# Editing a nanobody against a *Cognatiyoonia sediminum* repeat protein

The target was a hemolysin-type calcium-binding repeat-containing protein from *Cognatiyoonia sediminum*, or possibly one domain of it. The site lay in its C-terminal half, across loops, strands and a short helical segment.

Target sequence: MLIPLKGIFGDDTLDGGAGADHLFGGAGHDELYGGDDLDRDFLNGGSGSDVLTAGANDHLNGGAGADVFVIPIKADAVVDDYDATQDQLEVLYVVDTAPTLYLENNSEGLSLIAGDETVATFSHGTPIDLSQIKLIAA

Starting nanobody (VHH): QVQLQESGGGLVQPGGSLRLSCAASGDISRFNQMGWYRQSPGKQRELVATINKDDYPSHVYSVKGRFTISRENAKNAWYLQMNSLKPEDTGVYYCHAMDSSGENSWGQGTQVTVSS

Structure prediction before any mutation:
């Protein structure tokens, strides 16, 4: 079930929970959570510097501003508009040792891989700098 | 506007080596990222490697261990050393740079052909 959630003015926190959702932060510095389910959510930060936390199969659009994409290693997310000059990537892992990250071109775009897991896929040619990716133990 | 010019492309046999050079018309210390992209016939232009202002390289998996990006600030240049070349490495290679404001600069491309 698609449930659109919208922030308004100011800094909002939106949590899609269960089900396939569309989240829009609007203006301000927003926190958007896709949820811990397998349903595809669509997260749009809007304007301002936003934090978008993906669940499985989620599609993320940071919008305007310097955004933070927080992506679990098994998410297989899509990040539509990563801006290498101002956005940050944070990869969440749950094992004892931080995974090795690498990049792989494929028919869908440029994928960030952690071990055997696809973390996220970006548009072809996105200039990902692996040294700028933060690995965070969850 | 900074101008970028590639050189070093050509025809090479599988297993051979080439070194691509990108010469910039200005001071490359202004760039946050410098890189190499390639485009094979019928495919999208794809990332090959980047190097940032702190000399940290990032290579895509298909070239890791075979290609090495490097830079020389004193010469306003960066390079792609390509070893153990394979036919699938064939394409037009472009150098690319991005400054702190997100402005992109592209070279015109140099052909690399790996063929027996």
């Amino acid at each position: 079930m698609l449930i659109p959630l919208k922030g308004i003015f100011g800094d909002d926190t939106l949590d899609g929970g269960a089900g396939a959702d569309h989240l829009f932060g609007g203006a301000g510095h927003d926190e958007l959570y896709g949820g811990d389910d397998l349903d595809r959510d669509f997260l749009n930060g809007g304007s301002g510097s936003d934090v978008l936390t993906a669940g499985a199969n989620d599609h993320l659009n940071g919008g305007a501003g310097a955004d933070v994409f927080v992506i679990p290693i098994k998410a297989d997310a899509v990040v539509d508009d990563y801006d290498a000059t101002q956005d940050q990537l944070e990869v969440l892992y749950v094992v004892d040792t931080a995974p090795t990250l690498y990049l792989e071109n494929n028919s869908e775009g440029l994928s960030l891989i952690a071990g055997d897991e696809t973390v996220a896929t970006f548009s072809h040619g996105t200039p990902i700098d692996l040294s700028q990716i933060k690995l965070i133990a969850a | 506007q900074v101008q970028l010019q590639e050189s070093g492309g050509g025809l090479v046999q599988p297993g051979g080596s080439l070194r691509l050079s990108c010469a910039a018309s200005g001071d490359i210390s202004r760039f946050n990222q410098m890189g190499w992209y390639r485009q094979s016939p019928g495919k999208q232009r794809e990332l090959v490697a980047t190097i940032n202002k702190d000399d940290y390289p990032s290579h895509v998996y298909s070239v890791k261990g075979r290609f090495t990006i490097s830079r020389e600030n004193a010469k306003n240049a960066w390079y792609l050393q390509m070893n153990s070349l394979k036919p699938e490495d064939t394409g037009v290679y472009y150098c690319h740079a991005m400054d702190s404001s997100g402005e992109n600069s592209w070279g015109q491309g140099t052909q690399v052909t790996v063929s027996s």

Residues were numbered sequentially along each chain, without an antibody scheme. Every structure was computed, and every outcome was inferred from those models rather than measured.

In the starting model, the binder's CDR1 and CDR2 loops met the target stretch from Pro127 to Ser131, while CDR3 lay against target Ala84 and Thr85. The framework contacted target Tyr102, Leu103, Asn105, His124 and Gly125. Each trial was made from, and compared with, the best design so far, called the parent sequence.

## Ser58 to Thr and Met98 to Gln

Binder Ser58, in CDR2, rested against target Leu130 and hydrogen-bonded to its backbone, while Met98, in CDR3, lay on target Ala84 and Thr85. With Thr and Gln in their places, the design ranked far lower. It could not be placed reliably on the target, so the contacts offered no explanation, and neither edit could be blamed alone.

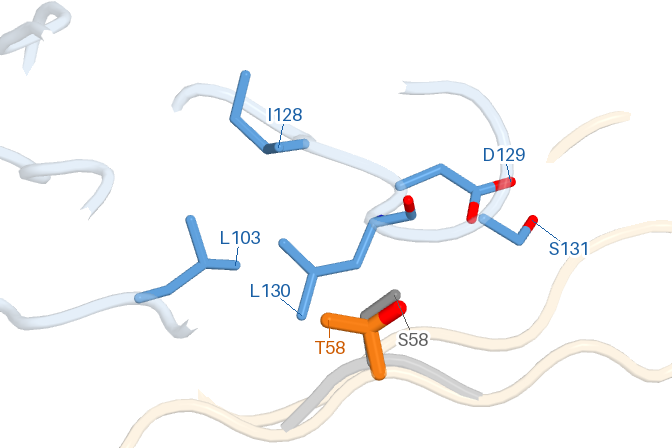
Ser58 to Thr, overlaid on the parent pose near target Leu103 and Leu130, with the old side chain gray, the new one orange and target residues blue. Here and below, any dashes link polar atoms that lie close in one sampled model; a bond that most other predictions lack is treated as absent in the text.

## Asp99 to Gln

Binder Asp99, a CDR3 residue that only grazed target Thr85, was changed to Gln. The predicted effect was negative, and the binding orientation became uncertain. So faint a contact did not explain the loss, although Asp may have helped to shape the loop.

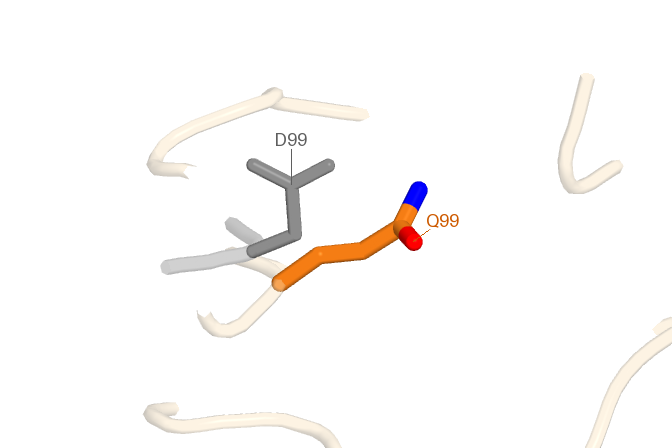
Asp99 to Gln, with no target residue near enough to be drawn.

## Gln33 to Ile and Met98 to Gln

In CDR1, binder Gln33 lay against target Pro127 and hydrogen-bonded to its backbone. It became Ile, while Met98, on target Ala84 and Thr85, again became Gln. This variant ranked far higher and became the parent sequence.

Ile33 gave up the hydrogen bond but spread across target Pro127, Ile128 and Asp129, and binder His96 also settled against Pro127. Gln98 kept contact with Thr85. A branched hydrophobic side chain plausibly suited the nonpolar proline ring, although the trial did not separate the two edits.

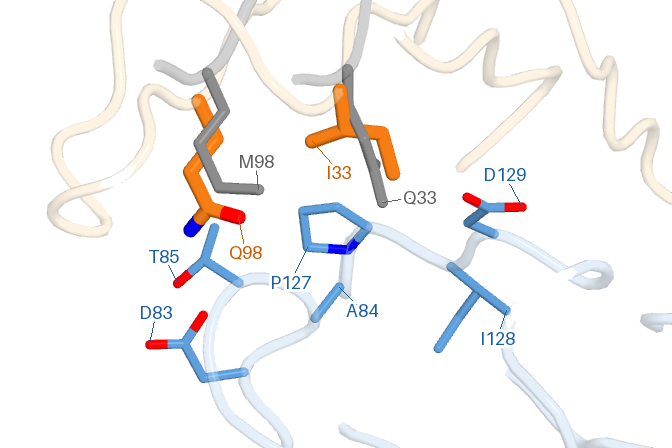
Gln33 to Ile and Met98 to Gln, with target Asp83 to Thr85 and Pro127 to Asp129.

## Ser58 to Thr

Binder Ser58, still bonded to the backbone of target Leu130, was now changed to Thr alone. The design ranked higher, and the edit was carried forward.

Thr58 preserved both the hydrogen bond and the packing, and its extra methyl group may have filled space or steadied the hydroxyl. In this model, binder Ile33 packed only against target Pro127. Both edits of the first trial had now entered the parent sequence, which suggested that their effect depended on context, such as the residue at binder position 33.

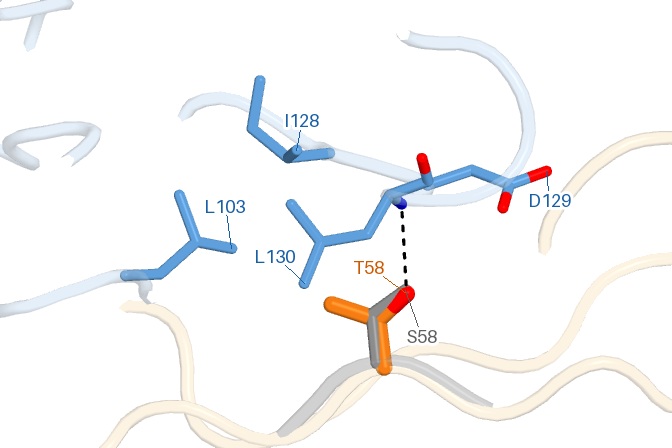
Ser58 to Thr beside target Leu103, Ile128, Asp129 and Leu130.

## Asn32 to Val and Asn52 to Gly

Binder Asn32, in CDR1, brushed target Thr85, whereas Asn52, in CDR2, hydrogen-bonded to target Asp129 and Ser131. Replacing them with Val and Gly left the ranking essentially unchanged, and the parent sequence was retained.

Gly52 lost those bonds, but Val32 packed against Thr85 and binder Ile33 regained target Ile128 and Asp129. Either the gains offset the loss, or the Asn52 bonds contributed little.

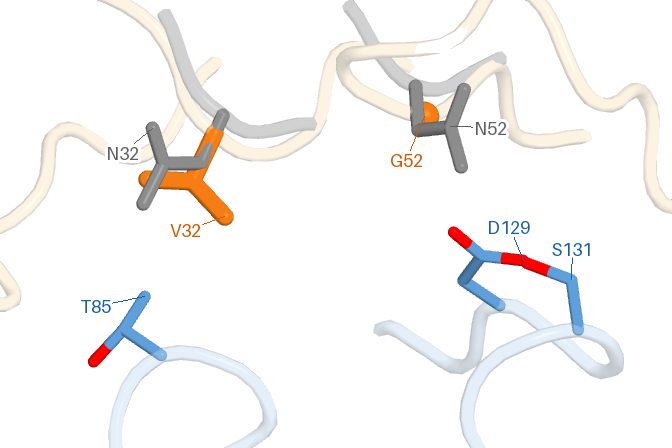
Asn52 to Gly and Asn32 to Val, with target Thr85, Asp129 and Ser131.

## Ile33 to Thr and Ser100 to Ile

Binder Ile33, on target Pro127, became Thr, and Ser100, a CDR3 residue at the edge of target Thr85, became Ile. The predicted effect was strongly negative. Thr33 held no consistent contact, while Ile100 remained as peripheral as Ser had been. The likelier cause was that the smaller, more polar Thr failed to cover the proline.

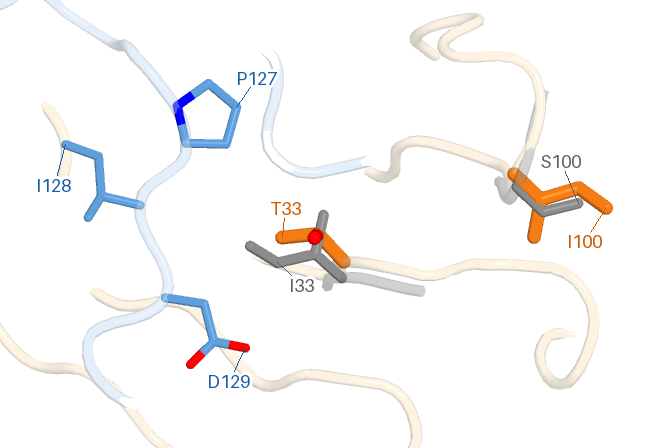
Ile33 to Thr and Ser100 to Ile, with target Pro127, Ile128 and Asp129.

## Ile33 to Tyr and Thr58 to Ala

This trial put Tyr in place of binder Ile33, on target Pro127, and Ala in place of Thr58, bonded to target Leu130. The variant ranked far lower and yielded no dependable model of the complex. Tyr may have been too bulky, and Ala lacked a hydroxyl for the hydrogen bond; either could have been responsible.

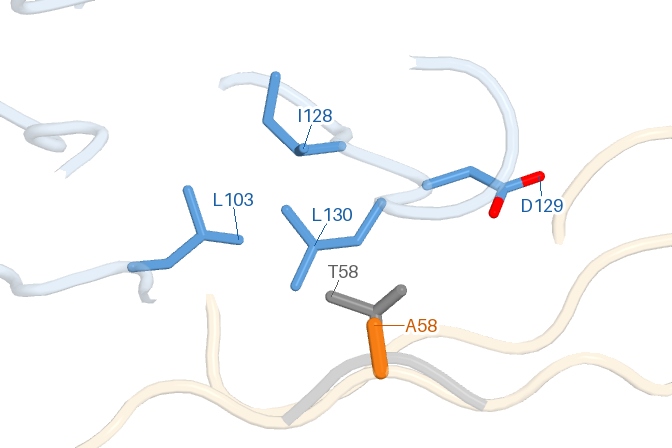
Thr58 to Ala, overlaid on the parent pose near target Leu103 and Leu130.

## Asn52 to Arg and Thr58 to Arg

Binder Asn52 and Thr58, which between them hydrogen-bonded to target Asp129, Leu130 and Ser131, both became Arg. The ranking fell steeply, and the binder's placement was unresolved. Although Asp129 offered an opposite charge, two long side chains probably could not fit where short ones had sat close to the target.

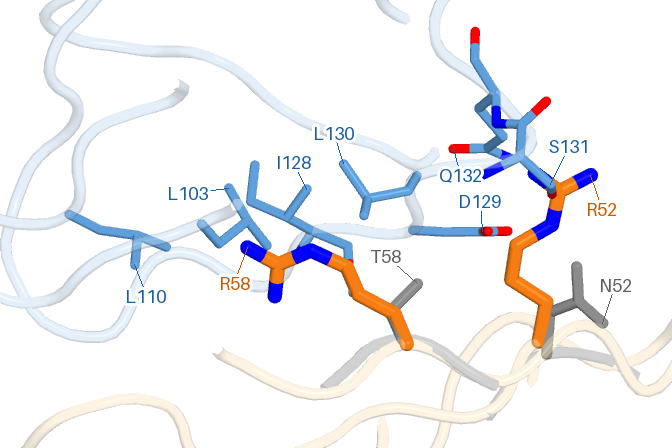
Thr58 to Arg and Asn52 to Arg, overlaid on the parent pose near target Leu103, Leu110 and Ile128 to Gln132.

## Asp55 to Gly

Binder Asp55, in CDR2, had no lasting contact with the target and was changed to Gly. The predicted effect was neutral, and the edit was not kept. Gly55 likewise stayed clear of the target, consistent with a position outside the interface.

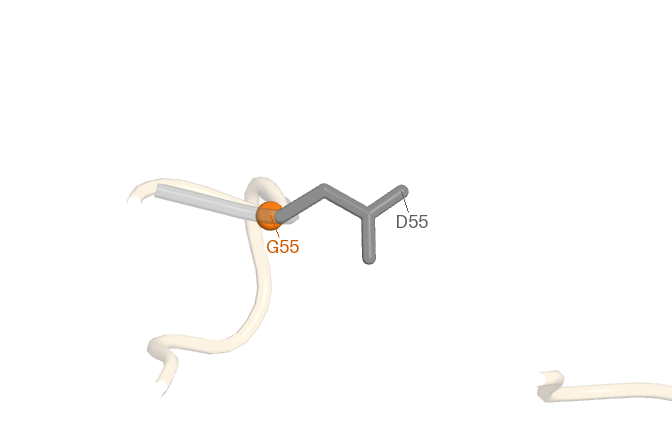
Asp55 to Gly, with no target residue close enough to appear.

## Asn52 to Pro and Thr58 to Val

Pro replaced binder Asn52, the partner of target Asp129 and Ser131, and Val replaced Thr58, the partner of target Leu130. The design ranked far below the parent sequence, with no trustworthy binding geometry. Val resembles Thr in shape but lacks its hydroxyl, and Pro restricts the backbone. Since Gly52 had been tolerated alongside Val32, a lost bond at position 58 or a distorted CDR2 seemed likelier causes than the missing Asn bonds.

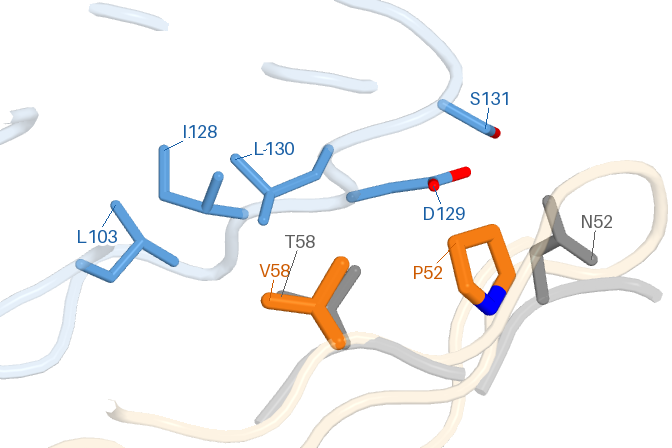
Thr58 to Val and Asn52 to Pro, overlaid on the parent pose near target Leu103 and Ile128 to Ser131.

## Thr50 to Lys and Tyr56 to Thr

In CDR2, binder Thr50 hydrogen-bonded to the backbone of target Ile128, and Tyr56 covered target Leu130 and Ser131. Changing them to Lys and Thr had a large negative predicted effect. No reliable complex emerged, but Lys may have crowded the target backbone, or Thr may have left Leu130 uncovered.

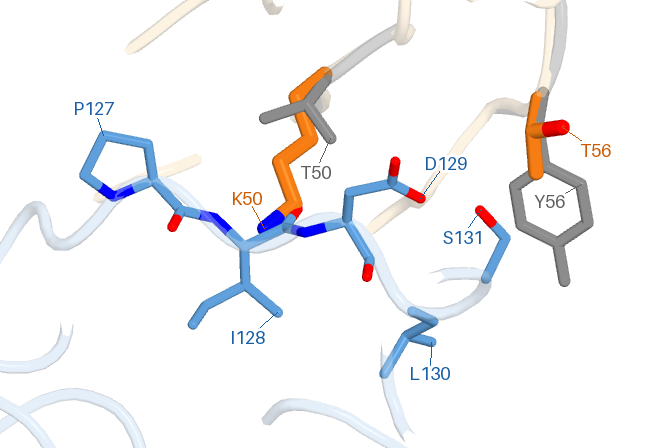
Thr50 to Lys and Tyr56 to Thr, overlaid on the parent pose along target Pro127 to Ser131.

## Ser100 to Val and Gly102 to Ser

Binder Ser100 and Gly102, both in CDR3 and only skimming target Thr85, became Val and Ser. The variant ranked higher and was adopted as the parent sequence.

Ser102 formed a hydrogen bond to target Asp83, whereas Val100 stayed marginal. Binder Gln98 gained a bond to the Thr85 backbone, and Ile33 again reached target Ile128 and Asp129. A hydroxyl donating to a carboxylate was a plausible source of the gain, though a contribution from Val100 could not be excluded.

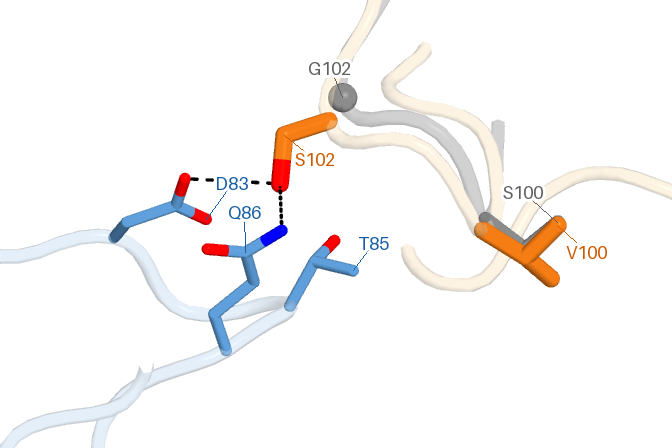
Gly102 to Ser and Ser100 to Val, with target Asp83, Thr85 and Gln86.

## Ile33 to Asp

Binder Ile33, now spanning target Pro127, Ile128 and Asp129, was changed to Asp. This single edit ranked far lower and left the docking uncertain. A carboxylate probably sacrificed nonpolar packing and brought a repelling charge close to Asp129.

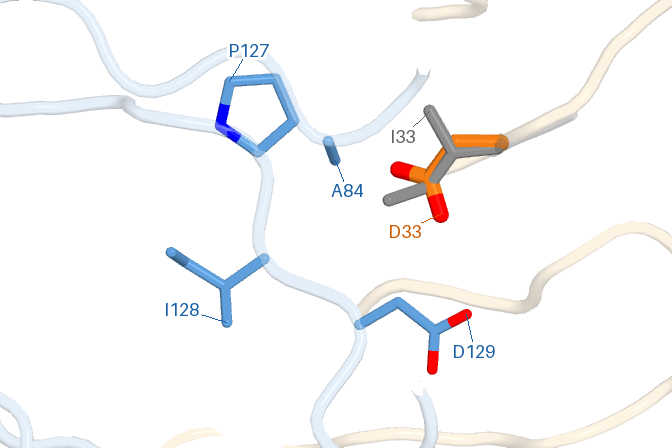
Ile33 to Asp, overlaid on the parent pose near target Ala84 and Pro127 to Asp129.

## Ile33 to Arg and Asp99 to Leu

Arg replaced binder Ile33 on the same target stretch, and Leu replaced Asp99, whose backbone now hydrogen-bonded to target Thr85. The predicted effect was strongly negative, and no convincing arrangement of the two chains was found. Arg may have been too long and polar for the proline surface, but replacing Asp99 had been unfavorable before, so the cause remained open.

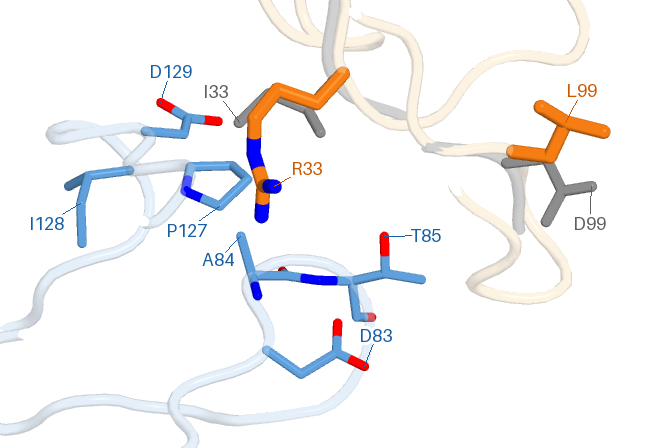
Ile33 to Arg and Asp99 to Leu, overlaid on the parent pose near target Asp83 to Thr85 and Pro127 to Asp129.

## Asn32 to Arg and Tyr56 to Gln

Binder Asn32, lightly touching target Thr85, became Arg, and Tyr56, over target Leu130 and Ser131, became Gln. The design ranked lower and was set aside.

Arg32 lay against target Ala84 and Thr85 and bonded to target Gln132, while Gln56 bonded to Ser131 but left Leu130. Binder Ser102 gained a hydrogen bond to Thr85, but Gln98 and Asp99 lost theirs. The new polar contacts apparently did not make up for the lost aromatic packing or the altered CDR3 bonding.

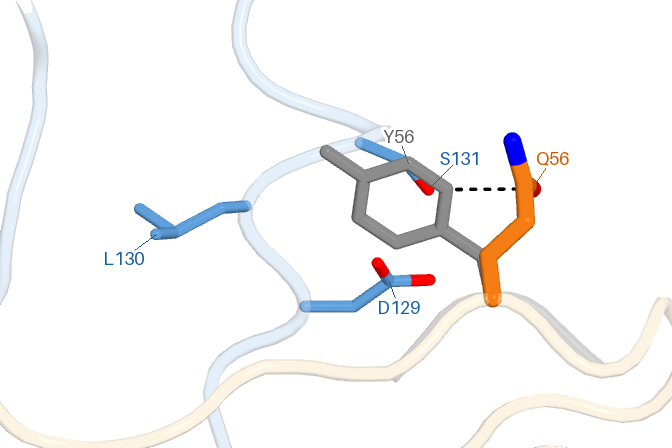
Tyr56 to Gln beside target Asp129, Leu130 and Ser131.

## The resulting design

The best design combined Gln33 to Ile, Ser58 to Thr, Met98 to Gln, Ser100 to Val and Gly102 to Ser. It ranked far higher than the start, and its interface was predicted with confidence.

Final sequence: QVQLQESGGGLVQPGGSLRLSCAASGDISRFNIMGWYRQSPGKQRELVATINKDDYPTHVYSVKGRFTISRENAKNAWYLQMNSLKPEDTGVYYCHAQDVSSENSWGQGTQVTVSS

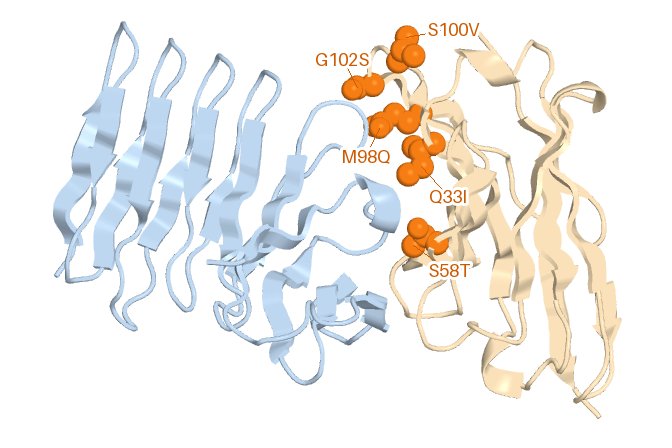
The final complex, with the target pale blue, the binder pale orange and side chains that differ from the start as orange spheres.

## What the predictions favored

Along target Pro127 to Ser131, the predictions favored a medium-sized hydrophobic residue, Ile, at binder position 33 and a small hydroxyl-bearing one, Thr, at 58. Single edits supported both choices. With less direct evidence, they favored short polar residues at 50 and 52, although Gly was tolerated at 52, and an aromatic ring at 56.

At target Asp83 and Thr85, the preferred CDR3 offered hydrogen bonds through Gln98, Ser102 and the backbone of Asp99. The binder's framework, including Tyr37, Arg45, Leu47 and Tyr61, supplied packing and backbone bonds but was never varied.

The predictions argued against Asp at 33 and against replacing Asp99. From paired edits only, they also disfavored Thr, Tyr or Arg at 33, long cationic side chains at 50, 52 or 58, Pro at 52, and removal of the hydroxyl at 58 or the ring at 56.